# Side-chain replacements in a minibinder against DsrE

The binder covers a mostly helical surface of the archaeal sulfur reduction protein DsrE, where acidic side chains lie among glycines and nonpolar residues, with loops at the margins. The binder itself is a 74-residue miniprotein. All structures are computed, and calculation, not measurement, decides whether a replacement helps, harms or preserves binding.

Target sequence: MSSKGVLYIVVSGLNDYKKAREALRIAEYQAGDGKNLAVMLQGDGINWIKESKEKRVKEIQTSIGVIHELGCPIFLCGASLNEEGLSPTMGDYKFNISSAPRRISQVVEKGWQLAVF

Starting binder sequence: SAQAHRLQGQASPLGQRAQAAFVELLRKKGVKGTPEELNERVRDLINEFLRQAVEAGVKSSKWDAALKEFIARQ

Modelled complex:
Amino acid sequence: MSSKGVLYIVVSGLNDYKKAREALRIAEYQAGDGKNLAVMLQGDGINWIKESKEKRVKEIQTSIGVIHELGCPIFLCGASLNEEGLSPTMGDYKFNISSAPRRISQVVEKGWQLAVF
Amino acid sequence: SAQAHRLQGQASPLGQRAQAAFVELLRKKGVKGTPEELNERVRDLINEFLRQAVEAGVKSSKWDAALKEFIARQ
Repeated sequence: MSSKGVLYIVVSGLNDYKKAREALRIAEYQAGDGKNLAVMLQGDGINWIKESKEKRVKEIQTSIGVIHELGCPIFLCGASLNEEGLSPTMGDYKFNISSAPRRISQVVEKGWQLAVF
Repeated sequence: SAQAHRLQGQASPLGQRAQAAFVELLRKKGVKGTPEELNERVRDLINEFLRQAVEAGVKSSKWDAALKEFIARQ
């Protein structure tokens, strides 16, 4: 029970901004409410970690940073990082590299729920 | 970094100090309420502080100073 949580999987990138915005808004609220959760960025969603001056990107990155500072894990899909040629950093943050299929299997086996955006 | 810690039972030492500092702030200001109401107020203060600090790009080494400044503004 206490180990159960929600894994928020963000596949949407800037071309589908509203999905990503809703994912991070919900996850940030739940993290601030003390809920057990983690966030995975994969697919187009991996690109949220790139440096950008765009207001929409900065707002997404602020949410990711807050979730991280609240102690919720941020996982970056290793395959997606490789495809985009990205290091696992967002500004001064360094996040955990993870295999998306293995991470998903692990959390499902522990009774976690998945929320895919 | 402190990113591996969770607020519940895994809060970083800084997170624990922030919670203690906000509890003390409410006590000094004489804020009244049930234990649940006071805990909610402390949680809201922590979340507001974190959002401001992250948005401003405050480095983790500067968080104690940022917390002190935030408290002074309350």

In the starting model, binder helix 2 presents Arg43, Asn47, Leu50, Arg51 and Val54 to the target segments spanning Glu28 to Asp33 and Glu59 to Leu70. Binder residues Leu7, Lys59 and Trp63 meet target Leu70, Asp92 and Glu69, respectively. Every replacement is made in the binder, and each variant is built on and compared with the reference, the best design up to that point.

## Arg51Lys

Arg51Lys leaves predicted affinity about the same, and the starting design remains the reference. Arg51, on helix 2, forms salt bridges with target Glu28 and Glu59. Lysine retains the positive charge and the bridge to Glu28, which suggests that the link to Glu59 is dispensable.

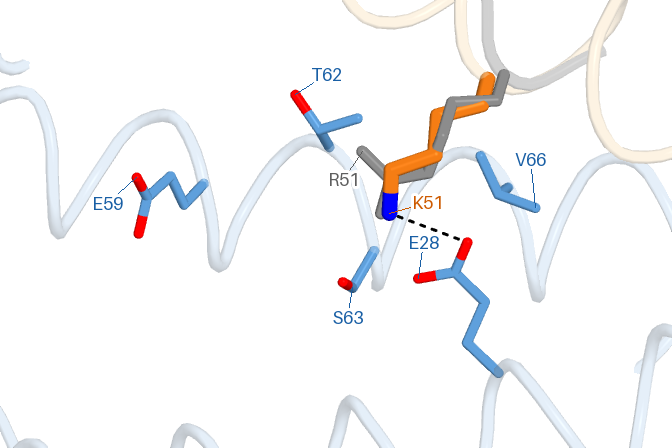
Arg51Lys beside target Glu28 and Glu59, with the old side chain in gray, the new one in orange and target residues in blue. Dashes in these pictures mark polar contacts in a single prediction; the description keeps to bonds found in a majority of the models.

## His5Gln and Arg51Ser

Together, His5Gln and Arg51Ser are predicted to weaken binding and are not retained. In the reference, loop residue His5 only grazes target Leu70, Gly71 and Cys72, whereas Arg51 pairs with target glutamates. The variant cannot be placed reliably on the target. Loss of the charge is a plausible cause, but this comparison does not separate the replacements.

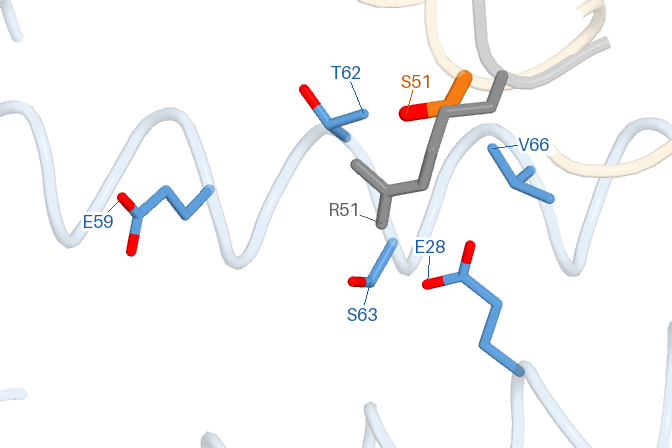
Arg51Ser with target Glu28, Glu59 and Thr62.

## Arg6Phe

The calculation is essentially indifferent to Arg6Phe, so the reference stands. Arg6 lies in a loop at the fringe of target Gly71, Cys72 and Pro73. With phenylalanine the binder shifts and the ring finds no lasting partner, consistent with a position that contributes little.

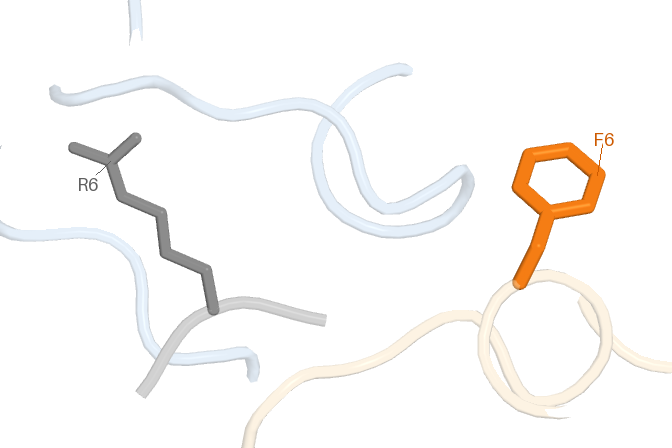
Arg6Phe, with the earlier binder superposed on the new pose and no target residue near enough to show.

## Arg51Ile

Arg51Ile is strongly disfavored by the calculation and is set aside. No dependable binding mode emerges. Isoleucine is branched and uncharged, so it probably leaves target Glu28 and Glu59 without the electrostatic partner that arginine supplies.

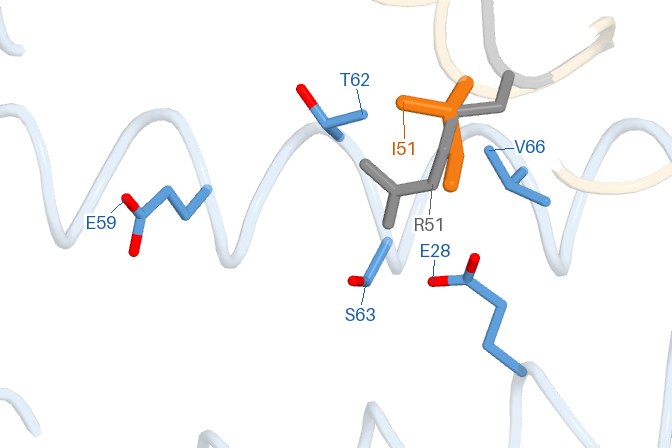
Arg51Ile near target Glu28, Glu59 and Val66.

## Val54Ser

Predicted affinity decreases sharply with Val54Ser, which is not kept. Val54, on helix 2, rests against target Thr62, Gly65 and Val66, where the glycine leaves room for a nonpolar group to approach the helix. The variant has no well-defined placement, and serine is presumably too small and polar to cover this patch.

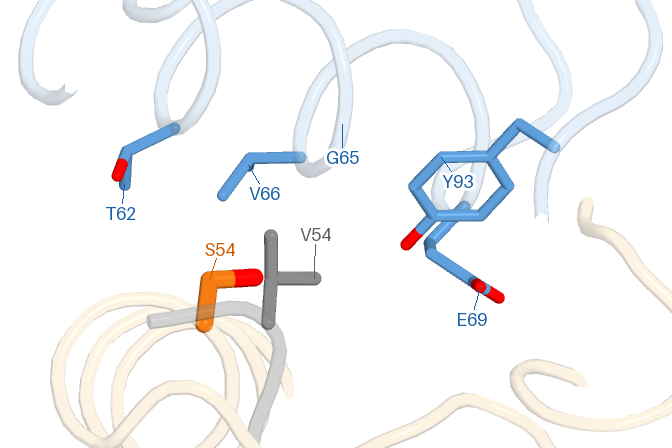
Val54Ser facing target Thr62, Gly65 and Val66.

## Arg51Asp

Arg51Asp comes out far behind in the prediction, leaving the reference in place. A carboxylate now occupies the position that bridged to target Glu28 and Glu59. Charge repulsion is a reasonable inference, although the modelled complex is too uncertain to show it.

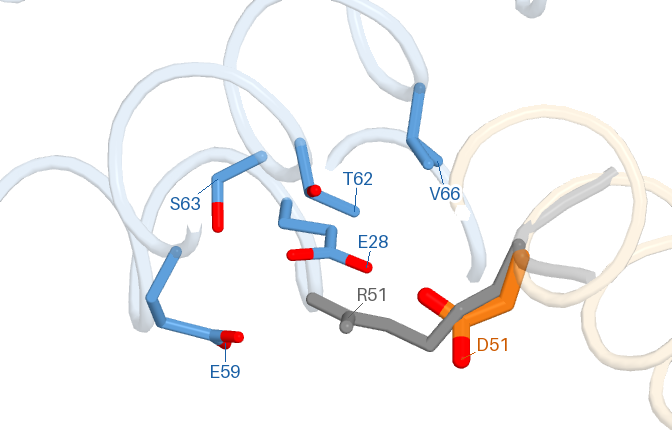
Arg51Asp, superposed on the earlier design's pose, with target Glu28 and Glu59.

## Val54Tyr

Val54Tyr is computed to be highly unfavorable and is dropped. The model yields no trustworthy arrangement of the chains. Valine sits close against target Thr62, Gly65 and Val66, and a phenol ring may be too bulky for that space. Taken with the serine result, this points to limits on both size and polarity.

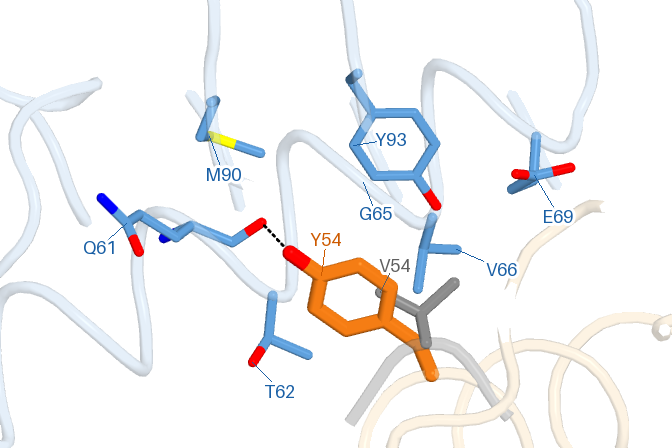
Val54Tyr among target Thr62, Gly65, Val66, Glu69 and Tyr93.

## Arg51Asn

Arg51Asn is predicted to weaken binding greatly and is not adopted. The binder's position is again unresolved. Asparagine can form hydrogen bonds but lacks arginine's reach and charge, so polarity alone appears insufficient opposite target Glu28 and Glu59.

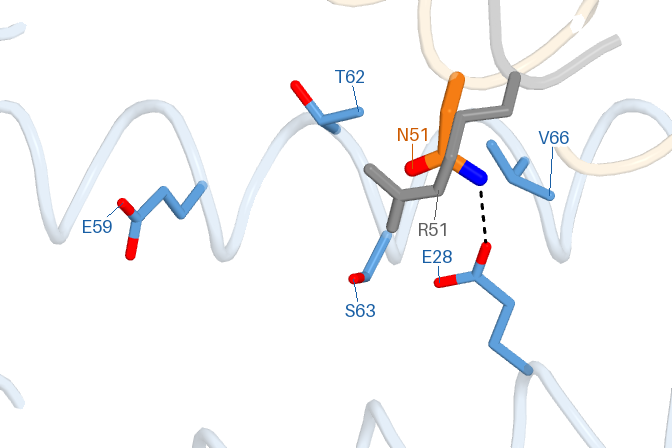
Arg51Asn alongside target Glu28, Glu59 and Ser63.

## Gln3Ile and Arg6Leu

The variant carrying Gln3Ile and Arg6Leu comes out about level in the prediction and does not displace the reference. The original loop residues skim the target around Gly71 and Cys72. The binder moves, and neither new side chain settles on the target, so added hydrophobicity here seems to offer nothing.

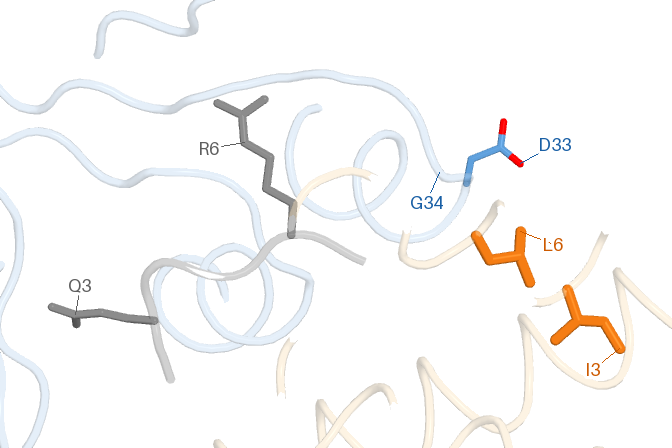
Gln3Ile and Arg6Leu with target Asp33 and Gly34, the earlier binder overlaid on the new pose.

## Leu7Met

Leu7Met is computed to be roughly neutral and is not carried forward. Loop residue Leu7 lies against target Leu70, whereas methionine makes no persistent contact. The binder repositions and its Arg51 gains packing against target Thr62, which may offset the loss.

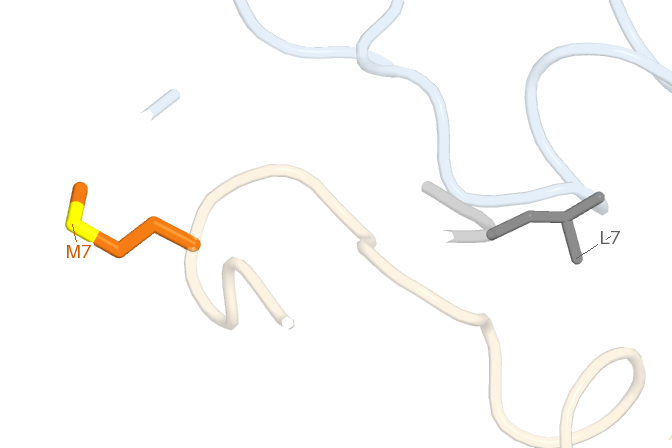
Leu7Met, with the earlier binder overlaid on the new pose and no target residue within drawing range.

## Trp63Leu

Predicted affinity increases markedly with Trp63Leu, and this variant becomes the reference. Position 63, on helix 3, packs against target Glu69 with either side chain, but the binder settles differently with leucine. Binder Gln10 gains a hydrogen bond to the backbone of target Gly32, binder Ser12 meets target Leu70, and binder Ser60 hydrogen-bonds to target Glu69. The smaller side chain may permit a seating that the bulky indole obstructs, with the benefit arising elsewhere in the interface.

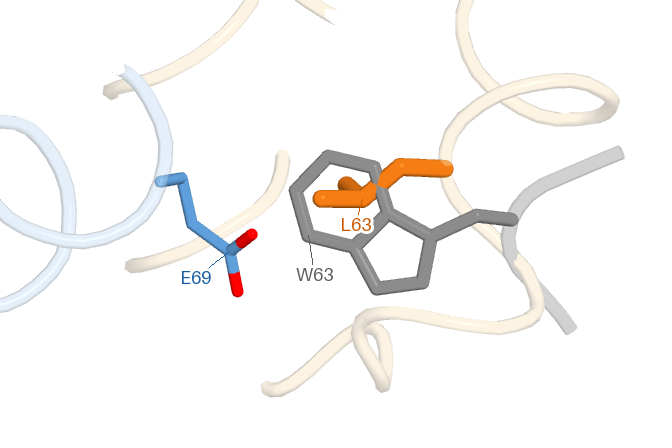
Trp63Leu next to target Glu69.

## Ser12Met and Glu55Thr

Combining Ser12Met with Glu55Thr is heavily disfavored by the calculation, and neither is kept. In the reference, loop residue Ser12 hydrogen-bonds to the backbone of target Glu69 and touches target Leu70; methionine maintains neither interaction. Position 55, on helix 2, remains marginal to target Thr62. As the binder shifts, its Gln8 leaves target Gly34 and its Gln10 loses the bond to target Gly32. The contacts implicate the loop, although neither replacement is tested alone.

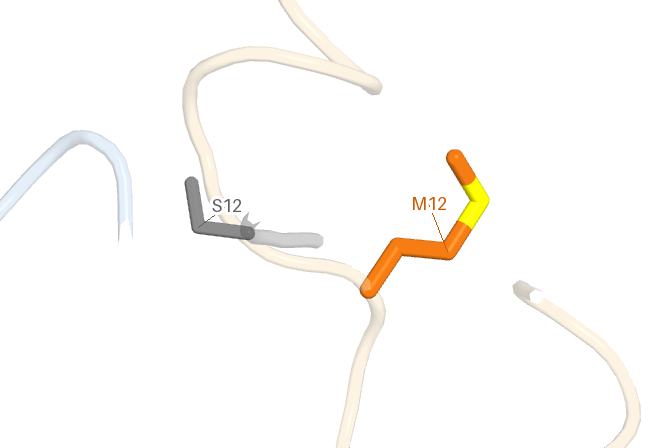
Ser12Met, with the earlier binder aligned to the new pose and no target residue close enough to appear.

## Arg51Leu

With Arg51Leu, predicted affinity decreases steeply, and the reference is unchanged. Here Arg51 packs against target Glu28, bridges to Glu28 and Glu59, and hydrogen-bonds to target Ser63. Leucine suits a helix but could reproduce only the packing, and no credible complex is obtained. The need for a positive charge seems to persist in the new seating.

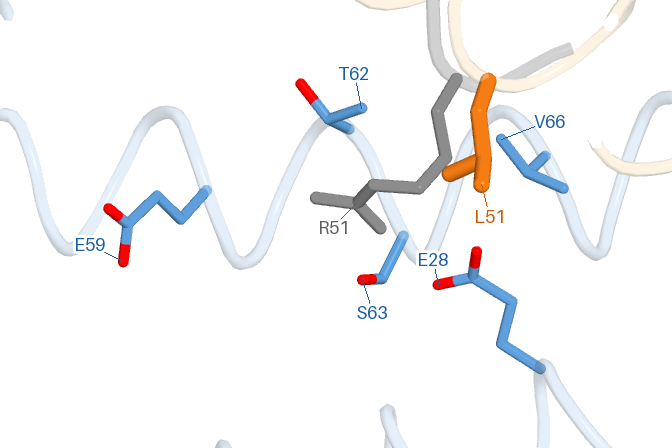
Arg51Leu opposite target Glu28, Glu59 and Ser63.

## Arg43Trp and Leu50Met

Arg43Trp with Leu50Met, both on helix 2, falls far behind in the prediction and is discarded. Tryptophan preserves the packing of Arg43 against target Gly32 and Asp33 but loses its hydrogen bond and packing with target Tyr29. Methionine keeps the contacts of Leu50 with target Val66 and Leu70 and also reaches Glu69. Elsewhere, binder Gln8 and Gln10 lose their interactions with target Gly34 and Gly32, and binder Arg51 no longer packs against target Glu28. The penalty cannot be assigned to either replacement alone.

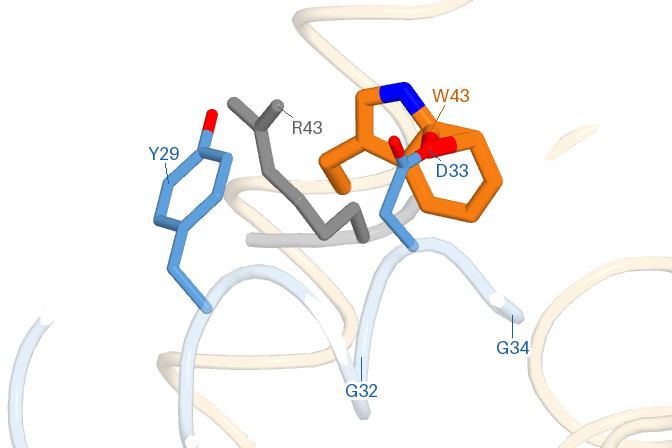
Arg43Trp with target Tyr29, Gly32, Asp33 and Gly34.

## Gly9Ser

Gly9Ser has no appreciable effect on predicted binding, so glycine stays. Either residue at this loop position only brushes target Gly34, and the added hydroxyl apparently finds nothing useful to engage.

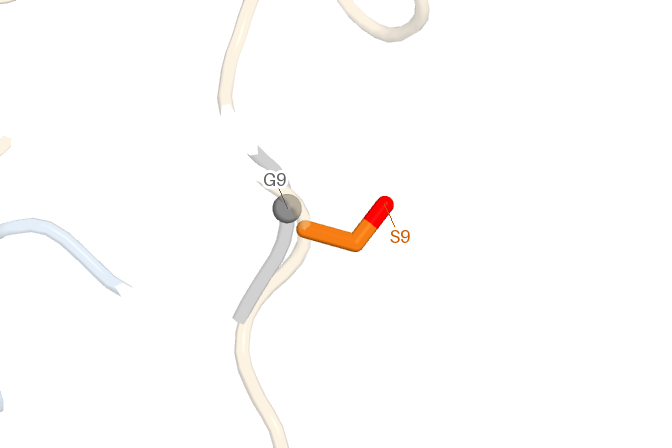
Gly9Ser, with no target residue near enough to be included.

## Leu7Ala and Ala11Leu

Leu7Ala and Ala11Leu are jointly predicted to strengthen binding, and both enter the reference. Loop position 7 has no stable target contact before or after. At position 11, an alanine at the edge of target Leu70 gives way to a leucine lying against target Gly34. The binder shifts, and its Ser12 gains a backbone-to-backbone hydrogen bond with target Leu70, while its Gln8 and Gln10 release target Gly34 and Gly32. Covering the exposed glycine with a larger nonpolar group may help, but the gain belongs to the pair.

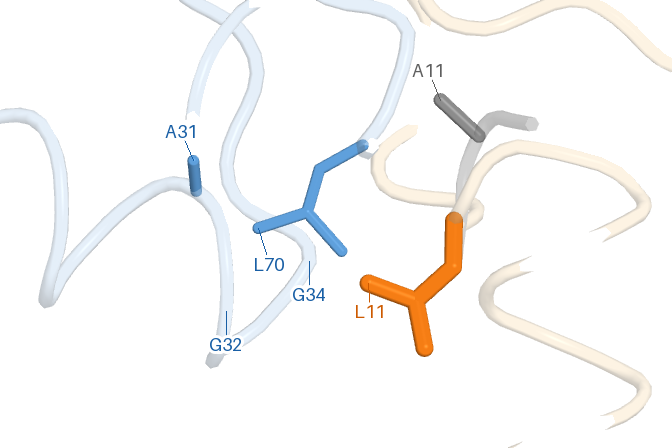
Ala11Leu near target Ala31, Gly32, Gly34 and Leu70.

## Asn47Leu

Asn47Leu is favored by the calculation and is carried forward into the reference. Asn47, on helix 2, hydrogen-bonds to the backbone of target Glu28, whereas leucine packs against target Glu28 and Gly32. Nonpolar coverage of this stretch appears to be worth more than the hydrogen bond, and leucine's greater helix propensity may also contribute. Binder Arg51 loses its bridge to target Glu59, again suggesting that this interaction is optional.

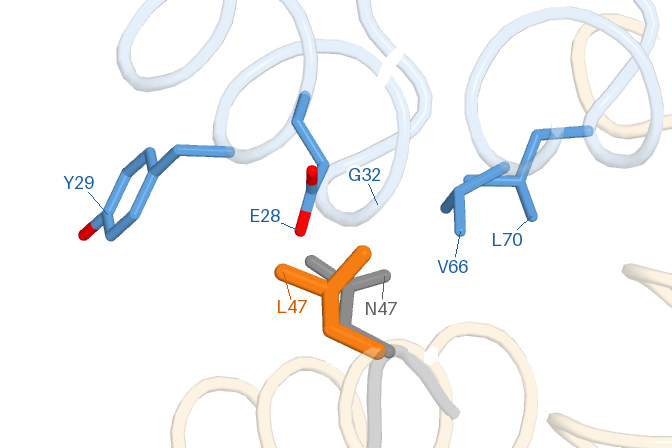
Asn47Leu with target Glu28, Tyr29 and Gly32.

## Lys59Tyr

Lys59Tyr is computed to be unfavorable, and lysine is retained. In the reference, this loop residue makes only glancing contact with target Asp92, while tyrosine packs against target Asp92 and Tyr93. The backbone of binder Ala7 also gains a hydrogen bond to target Ser3, and binder Leu11 reaches target Gly32, but binder Ser60 loses its hydrogen bond to target Glu69. That loss may matter, though the contacts do not clearly explain the outcome.

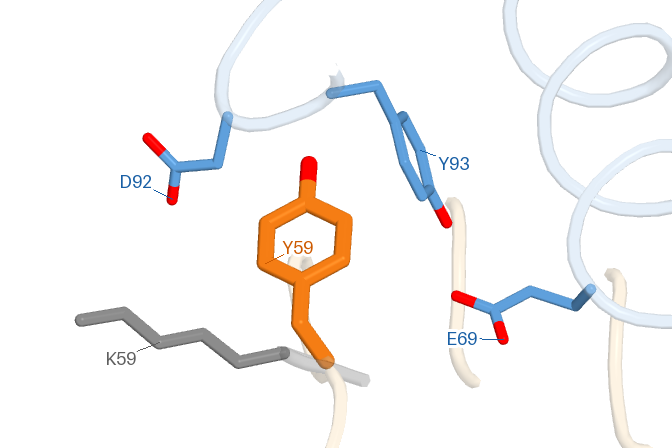
Lys59Tyr beside target Glu69, Asp92 and Tyr93.

## Val54Leu

Predicted affinity holds about steady with Val54Leu, and the reference keeps valine. Leucine still covers target Gly65 and Val66 but gives up Thr62. Binder Gln3, Arg6 and Glu55 gain packing against target Pro73, Gly71 and Thr62, respectively, while binder Leu47 leaves target Gly32. The site seems to tolerate a somewhat larger aliphatic group without net benefit.

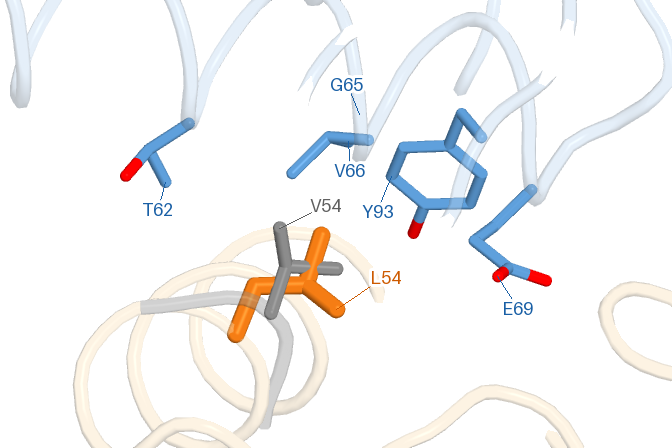
Val54Leu with target Thr62, Gly65 and Val66.

## Leu7Ala, Ala11Leu, Asn47Leu and Trp63Leu combined

The best design of the series carries Leu7Ala, Ala11Leu, Asn47Leu and Trp63Leu. It comes out far ahead of the starting design in the prediction, and its interface is modelled with confidence.

Final binder sequence: SAQAHRAQGQLSPLGQRAQAAFVELLRKKGVKGTPEELNERVRDLILEFLRQAVEAGVKSSKLDAALKEFIARQ

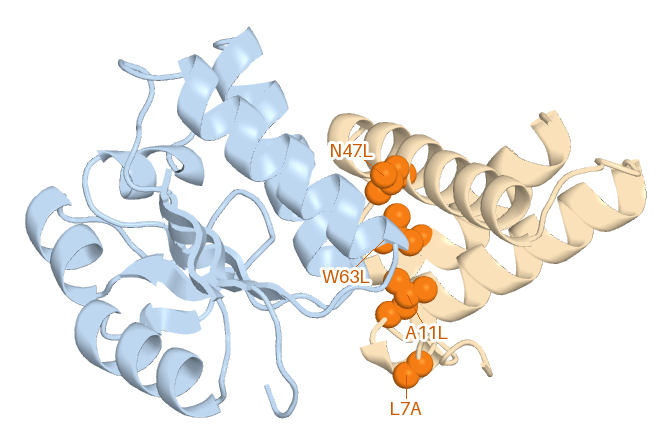
The whole final complex, with the target in pale blue, the binder in pale orange and side chains that differ from the start as orange spheres.

## What the predictions favor against DsrE

Binder helix 2 carries most of the modelled interface. At position 51, the predictions favor a long, positively charged side chain paired with target Glu28: arginine and lysine perform comparably, whereas isoleucine, leucine, asparagine and aspartate are strongly disfavored. Position 54 suits valine or leucine over target Gly65 and Val66, but neither the small, polar serine nor the bulky tyrosine. At position 47, leucine is preferred to asparagine against target Glu28 and Gly32. Binder Arg43, which engages target Tyr29 and Asp33, and binder Leu50, on target Val66 and Leu70, appear worth preserving, although they are only replaced together.

Around this helix, the calculation prefers leucine to tryptophan at binder position 63, next to target Glu69, which also accepts a hydrogen bond from binder Ser60. The favored loop places binder Leu11 on target Gly34 and binder Ser12 along the backbone of target Glu69 and Leu70, with the evidence for each coming from paired replacements. The replacements tried at binder positions 3, 6 and 9 bring no predicted gain, and tyrosine at position 59 is best avoided despite its added packing.